The target is large ribosomal subunit protein uL10 from a Lentisphaerota bacterium.

Target sequence: MRPEKIAIMQEITDRLRDADSAFLMGYGGLTVTELYELRQALQPVGGRALVAKNTMLGKAAEQLGWEDLSALLTGPTAVVTGKGDASELAKVLVKFVKAHDKAAVKGGCLDGRVLQAADVDALSTLPPREVMLSMLVGTVAAPMTQLVGVFNQKLLSLLYVLKAVEAKKSQAA

Starting binder sequence: SEIREGIRMAEDGLERLEKLREFFERKRREGEPMSEEEKEDVLEEMLSIFEMIITLIIVVANVQ

A model of the two together, with the target as the first chain:
Amino acid sequence: MRPEKIAIMQEITDRLRDADSAFLMGYGGLTVTELYELRQALQPVGGRALVAKNTMLGKAAEQLGWEDLSALLTGPTAVVTGKGDASELAKVLVKFVKAHDKAAVKGGCLDGRVLQAADVDALSTLPPREVMLSMLVGTVAAPMTQLVGVFNQKLLSLLYVLKAVEAKKSQAA
Amino acid sequence: SEIREGIRMAEDGLERLEKLREFFERKRREGEPMSEEEKEDVLEEMLSIFEMIITLIIVVANVQ
């Protein structure tokens, strides 16, 4: 492998290794200006965007012992990484994708496990910790009841999925 | 197992949220503001449940 490819590969692997979360985005058709906008939106939450060839992303993930990403690595891919709150990072990414129909969330990786696009969307719907703190400091009961409702619906959804998986494993005779 | 641990965790979180709902409904019904101690207790509980939800998202990703 040529020295410049070795350096690029090492940078990708180092970035992925040092991140607490990583998200994959399809960026085909986005302009340089639009990618710059993404990077500017990520800066306040400590996120960074890296465009890399799918083969390099796959090799870096393999080196780190991550689940196989090959199903998610189709077409031009950007990886968004950060050490901060995963829900904040996911929210910035989902908001950007909503504003730019040429972009799409492909999935992500959290704690070495592959997340589908629906899982990333689920992360993005959780309020950031700082928002919860602000609501509690400045608010009385009514907004808190709405937040309890959001948490309740999310826990119920996760519970039903877990029960469905448990039931399938019990019946796999 | 991880699945059964996840189920138990989710059920615990739902029970804790129900108690929070009852607390907020009582405060609304009586028109009584939360004390500073009550605000701190609610904050700690909501943050704990938030962390639980993040954990469960990871558990679900691992078992699918």

All structures and outcomes here are computational predictions, judged at the binding interface rather than measured.

## Trial 1: positions 7, 39 and 43

The predicted effect of Ile7Arg, Lys39Ile and Leu43Trp on binding is detrimental. In the binder's first helix, Arg7 makes a salt bridge to target Glu166 but gives up isoleucine's packing on Leu162, and binder Glu11 loses its salt bridge to Lys163. In the second helix, Ile39 and Trp43 add contacts with target Thr139 and Met132, apparently too little to compensate. The starting binder remains the working design.

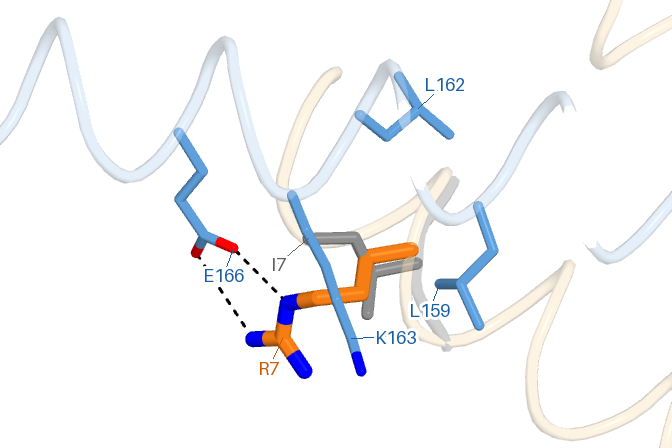
Ile7Arg beside target Leu159, Leu162, Lys163 and Glu166, with the old side chain gray, the new one orange and target residues blue. The close-ups each come from a single predicted structure, whose polar contacts are dashed; the text goes by what most predictions agree on, which may be fewer bonds.

## Trial 2: positions 10, 43 and 63

If Ala10Phe, Leu43Met and Val63Ala are made, binding is likely to be much poorer. The original residues rest on target Leu159, Leu133 and Leu136, and Val165, respectively. The variant cannot be placed reliably on the target, so there are no new contacts to interpret.

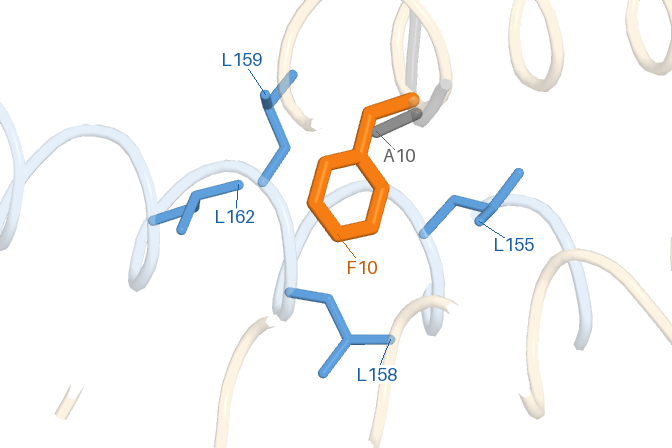
Ala10Phe with target Leu155, Leu158, Leu159 and Leu162.

## Trial 3: positions 50, 52 and 58

Phe50Arg, Met52Ile and Ile58Pro in the binder are expected to raise affinity greatly. Phe50 lay against target Leu126, Arg129, Met132 and Phe151. Arg50 keeps the Phe151 contact while forming a salt bridge with Asp85 and hydrogen bonds to Ser87 and the Pro127 backbone. Arginine plausibly suits this spot because its aliphatic stem can pack while its charged tip reaches polar partners.

Pro58 retains the contact with target Leu110 and adds Arg113, while residue 52 only grazes Leu155 before and after. Binder Met34 and Lys39 also settle onto Leu136, though binder Glu51 ends up near the like-charged Asp85. Arg50 is the most persuasive contributor, but it is not tested alone. All three edits enter the working design.

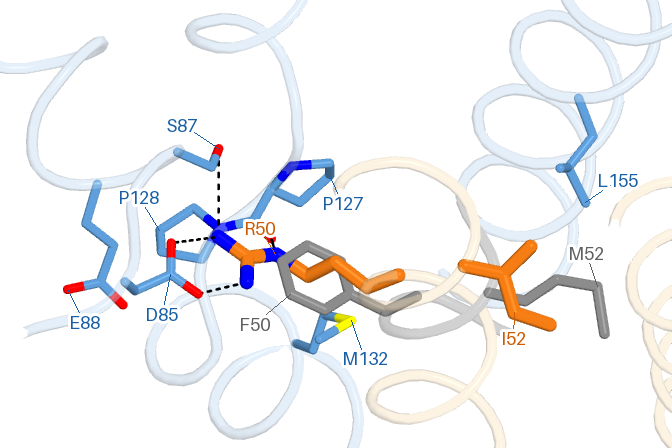
Phe50Arg and Met52Ile with target Asp85, Ser87, Pro127, Met132 and Leu155.

## Trial 4: position 17

The modelled effect of Leu17Phe on binding is strongly detrimental. Leu17, in the first helix, fits against target Val148, Phe151 and Asn152. The ring trades Asn152 for Leu155, and binder Ile49 comes off Phe151. The site seems sensitive to shape, so hydrophobicity alone is not enough.

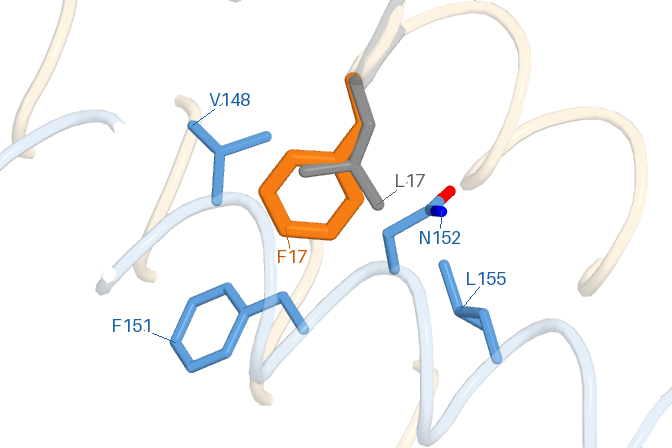
Leu17Phe with target Val148, Phe151, Asn152 and Leu155.

## Trial 5: position 49

If Ile49Ala is made, binding is likely to be comparable. Alanine largely gives up this second-helix contact with target Phe151, while binder Leu20 picks up Val148 and binder Met46 picks up Met132 and Met144. The Ile49 contact looks dispensable, perhaps because other residues compensate. The working design keeps isoleucine.

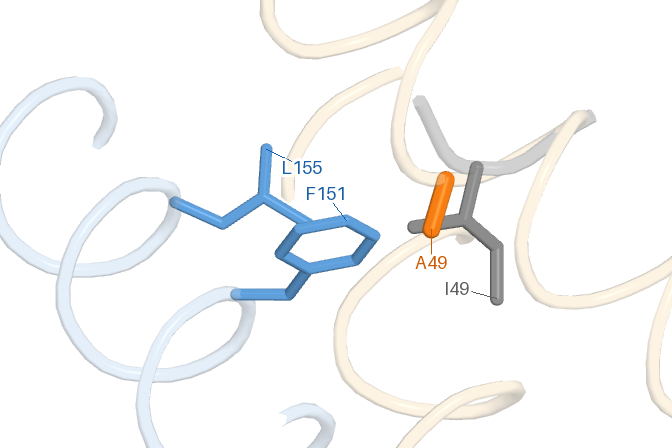
Ile49Ala with target Phe151 and Leu155.

## Trial 6: positions 17, 24 and 50

Leu17Ile, Phe24Ser and Arg50Leu are expected to lower affinity sharply. Ile17 keeps the same partners, but Ser24 loses target Val148. Leu50 packs against target Leu126, Met132 and Phe151 and cannot reproduce arginine's salt bridge or hydrogen bonds. Either loss could account for the result.

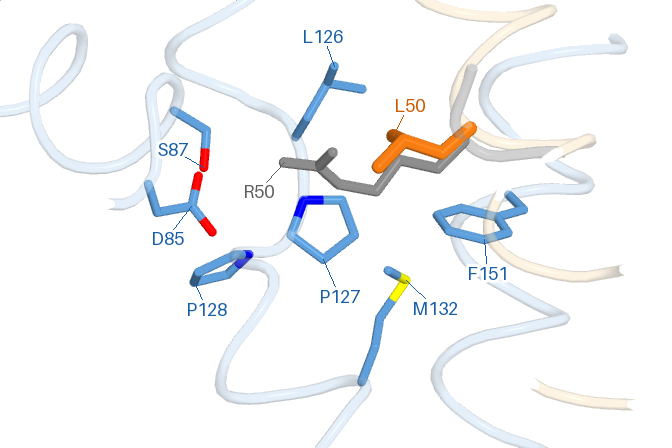
Arg50Leu with target Asp85, Ser87, Leu126, Pro127, Met132 and Phe151.

## Trial 7: position 14

The computed effect of Leu14Phe on binding is detrimental. This first-helix residue keeps target Asn152, Leu155 and Leu156 and extends to Leu159, which binder Glu11 no longer touches. The ring may simply displace a neighbour from an already occupied surface.

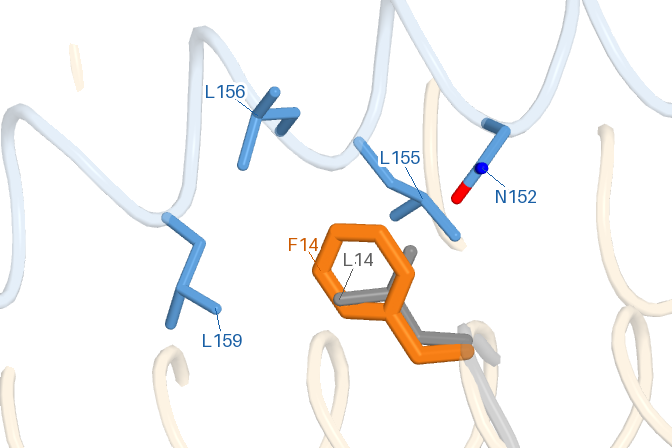
Leu14Phe with target Asn152, Leu155, Leu156 and Leu159.

## Trial 8: positions 14, 43 and 61

If Leu14Asp, Leu43Ile and Ala61Arg are made, binding is likely to be far poorer. Ile43 adds target Met132 and Leu133, and Arg61 forms a salt bridge with Asp119. Asp14, however, hardly reaches the patch that leucine covered. A short, charged side chain facing target Leu155 and Leu156 is a plausible culprit, though the extra bulk at 61 may also hurt.

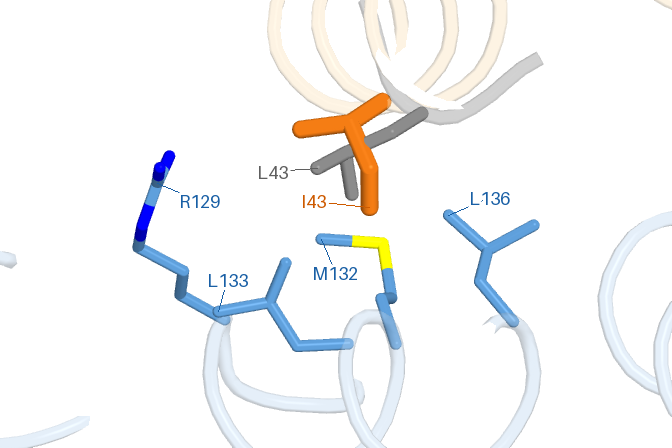
Leu43Ile with target Arg129, Met132, Leu133 and Leu136.

## Trial 9: positions 4, 50 and 60

Arg4Lys, Arg50Trp and Val60Phe are expected to reduce affinity substantially. Beforehand, Arg4 pairs with target Glu166, Arg50 with Asp85, and Val60 sits against Leu158, Val161 and Leu162. The new rings might be hard to accommodate, but the predicted complex is too uncertain to show what goes on.

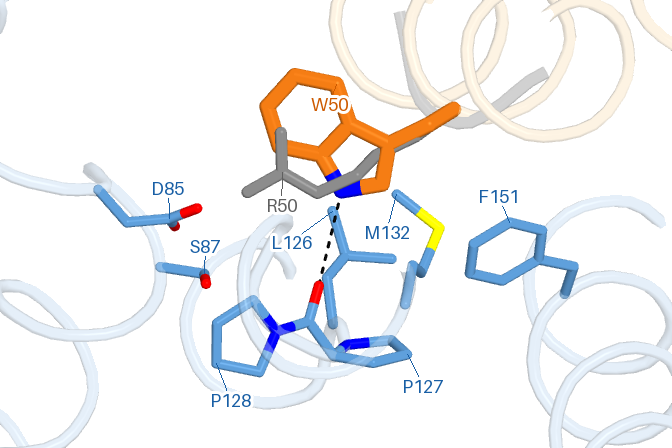
Arg50Trp with target Asp85, Ser87, Pro127, Met132 and Phe151.

## Trial 10: positions 24, 58 and 63

The predicted effect of Phe24Val, Pro58Gly and Val63Ala on binding is highly detrimental. Val24 keeps target Met144 but loses Val148, as serine did. Gly58 leaves Leu110 and only brushes Arg113, while Ala63 still touches Val165. All three side chains shrink, so reduced packing is a reasonable explanation.

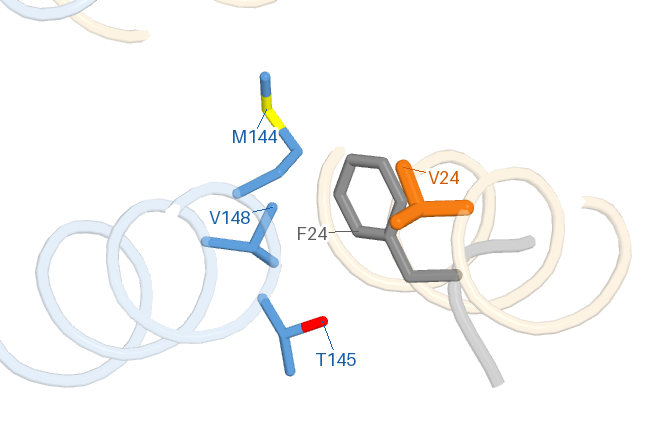
Phe24Val with target Met144, Thr145 and Val148.

## Trial 11: position 62

If Asn62His is made, binding is likely to be better. Near the end of the second helix, Asn62 touches only target Arg113. Histidine keeps that contact and also packs against and hydrogen bonds to Glu67. Its polar ring seems well suited to lying between these oppositely charged residues. His62 joins the working design.

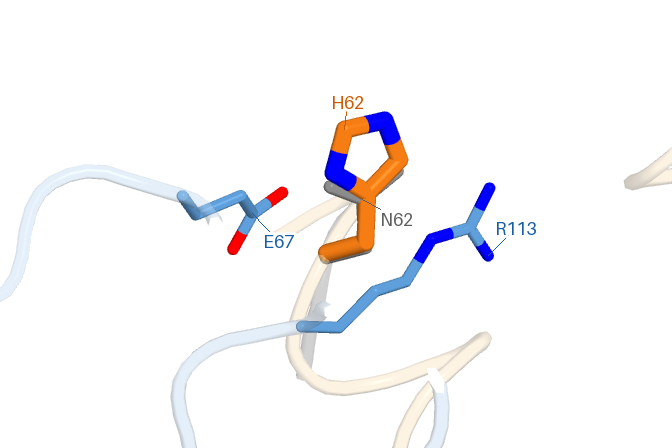
Asn62His with target Glu67 and Arg113.

## Trial 12: positions 2, 50 and 63

Glu2Asp, Arg50Phe and Val63Phe are expected to lower affinity considerably. The shorter Asp2 loses the salt bridge to target Arg113, and Phe63 stays on Val165 without finding a new partner. Restoring Phe50 swaps arginine's polar bonds for packing on Leu126 and Met132. This supports the value of Arg50 without isolating it.

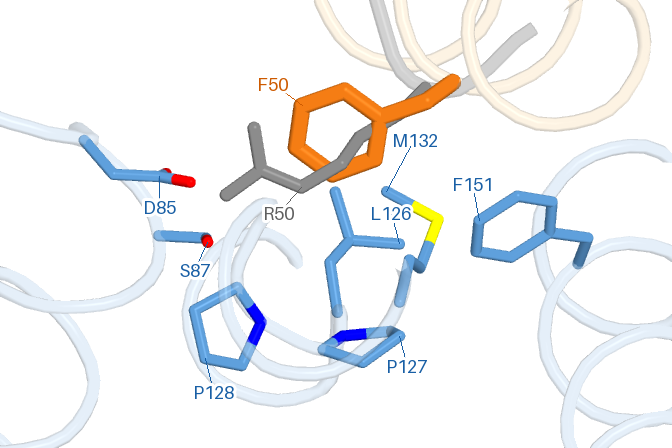
Arg50Phe with target Asp85, Ser87, Leu126, Pro127, Met132 and Phe151.

## Trial 13: position 61

The modelled effect of Ala61Tyr on binding is severely detrimental. Alanine, late in the second helix, just skims target Val114, Leu115 and Asp119. Tyrosine packs on Ala118 and Asp119, but binder Ile3 loses Leu162, and binder Met34 and Lys39 lose Leu136. Such distant changes suggest that bulk here shifts how the whole binder sits.

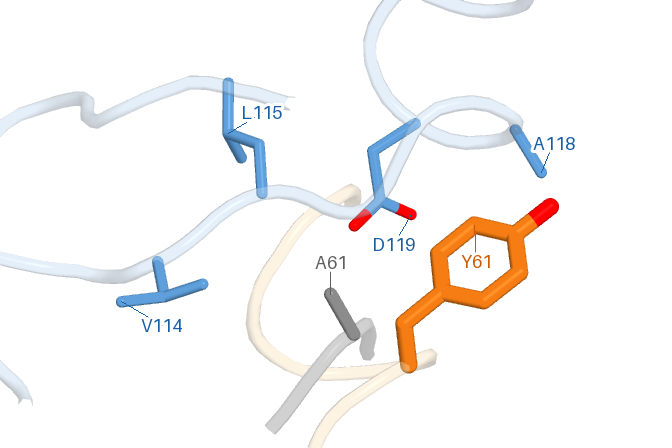
Ala61Tyr with target Val114, Leu115, Ala118 and Asp119.

## Trial 14: positions 14, 17 and 42

If Leu14Tyr, Leu17Phe and Val42Gln are made, binding is likely to be much poorer. Tyr14 loses target Leu155, Phe17 again exchanges Asn152 for Leu155, and the polar Gln42 largely withdraws from Leu136. The result echoes the earlier single aromatic edits at 14 and 17.

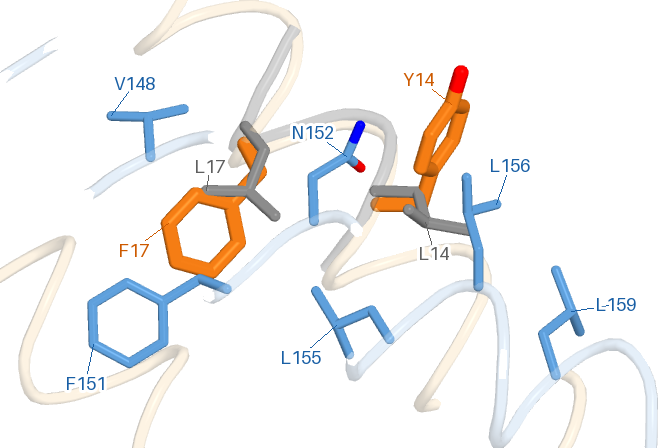
Leu14Tyr and Leu17Phe with target Val148, Phe151, Asn152, Leu155 and Leu156.

## Trial 15: position 6

Gly6Ile in the binder is expected to lower affinity. Isoleucine packs on target Leu162, which glycine scarcely reaches, but binder Glu2 loses its salt bridge to Arg113 and binder Ile3 loses Lys169. The added side chain may nudge the start of the first helix out of place.

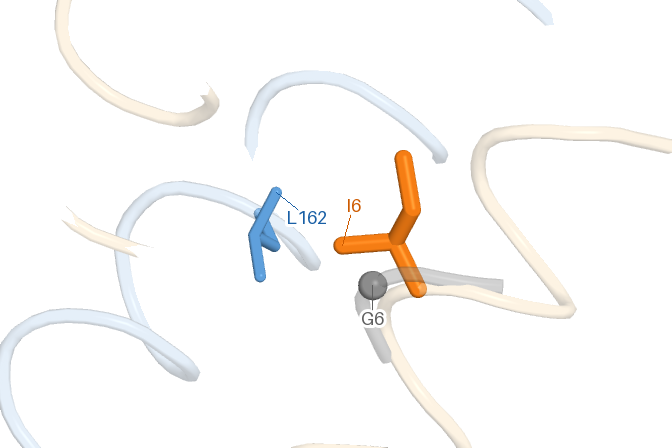
Gly6Ile with target Leu162.

## Trial 16: positions 11, 17 and 59

The computed effect of Glu11Met, Leu17Phe and Val59Gly on binding is strongly detrimental. No dependable binding arrangement emerges, so contacts cannot explain the result. Methionine cannot keep Glu11's salt bridge to target Lys163, glycine tends to loosen helices, and Phe17 is already unfavorable alone.

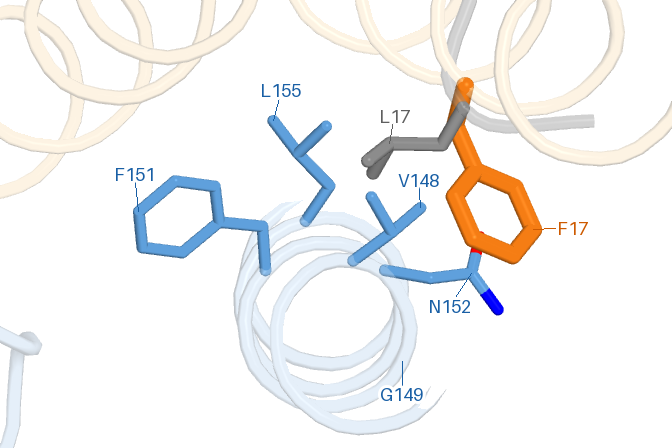
Leu17Phe with target Val148, Gly149, Phe151, Asn152 and Leu155.

## Trial 17: positions 34, 50 and 62

If Met34Gln, Arg50Met and His62Lys are made, binding is likely to be far poorer. Gln34, in the binder's connecting loop, lets go of target Leu136. Met50 packs on Pro127, Met132 and Phe151 without arginine's polar bonds, and Lys62 keeps Arg113 but loses Glu67. The losses at 50 and 62 probably undo the earlier gains.

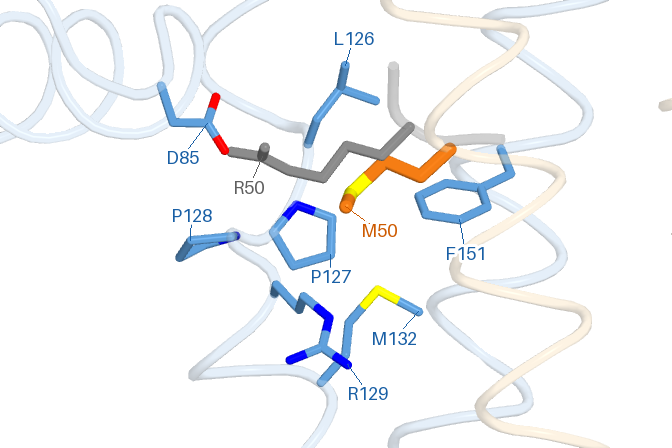
Arg50Met with target Asp85, Pro127, Met132 and Phe151.

## What this target wants

The best design is the one from trial 11, carrying Phe50Arg, Met52Ile, Ile58Pro and Asn62His. It has a confidently modelled interface and is predicted to bind far better than the starting binder.

Final binder sequence: SEIREGIRMAEDGLERLEKLREFFERKRREGEPMSEEEKEDVLEEMLSIREIIITLIPVVAHVQ

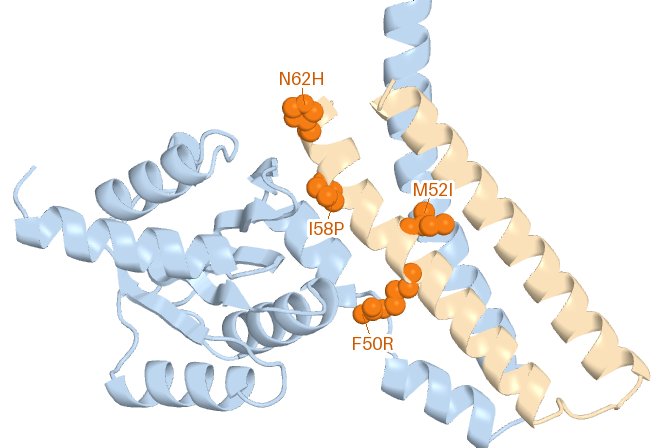
The final complex, with the target pale blue, the binder pale orange and side chains that differ from the start as orange spheres.

The predictions favor a closely fitted hydrophobic face against the target helix running from Met144 to Lys169. Binder Ile3, Ile7, Ala10, Leu14, Leu17 and Phe24 supply it from the first helix, and Met46, Ile53, Ile57, Val60 and Val63 from the second. Leucine is preferred over phenylalanine at 14 and 17, whereas Ile49 can shrink with little predicted cost. Binder Met34, Val42 and Leu43 cover target Leu136, and Pro58 rests on Leu110.

Around that face, the predictions favor polar side chains with specific partners: binder Arg50 for target Asp85, Ser87 and the Pro127 backbone, and binder His62 for Glu67. The salt bridges from binder Glu2, Arg4 and Glu11 to target Arg113, Glu166 and Lys163 also look worth keeping, though none is tested alone.

The predictions argue against added bulk at binder positions 6 and 61, aromatic rings at 14 and 17 and, on evidence from combined edits only, small residues at 24 or hydrophobic ones at 50. A new contact often comes at the expense of existing ones, so each edit is best judged across the whole interface.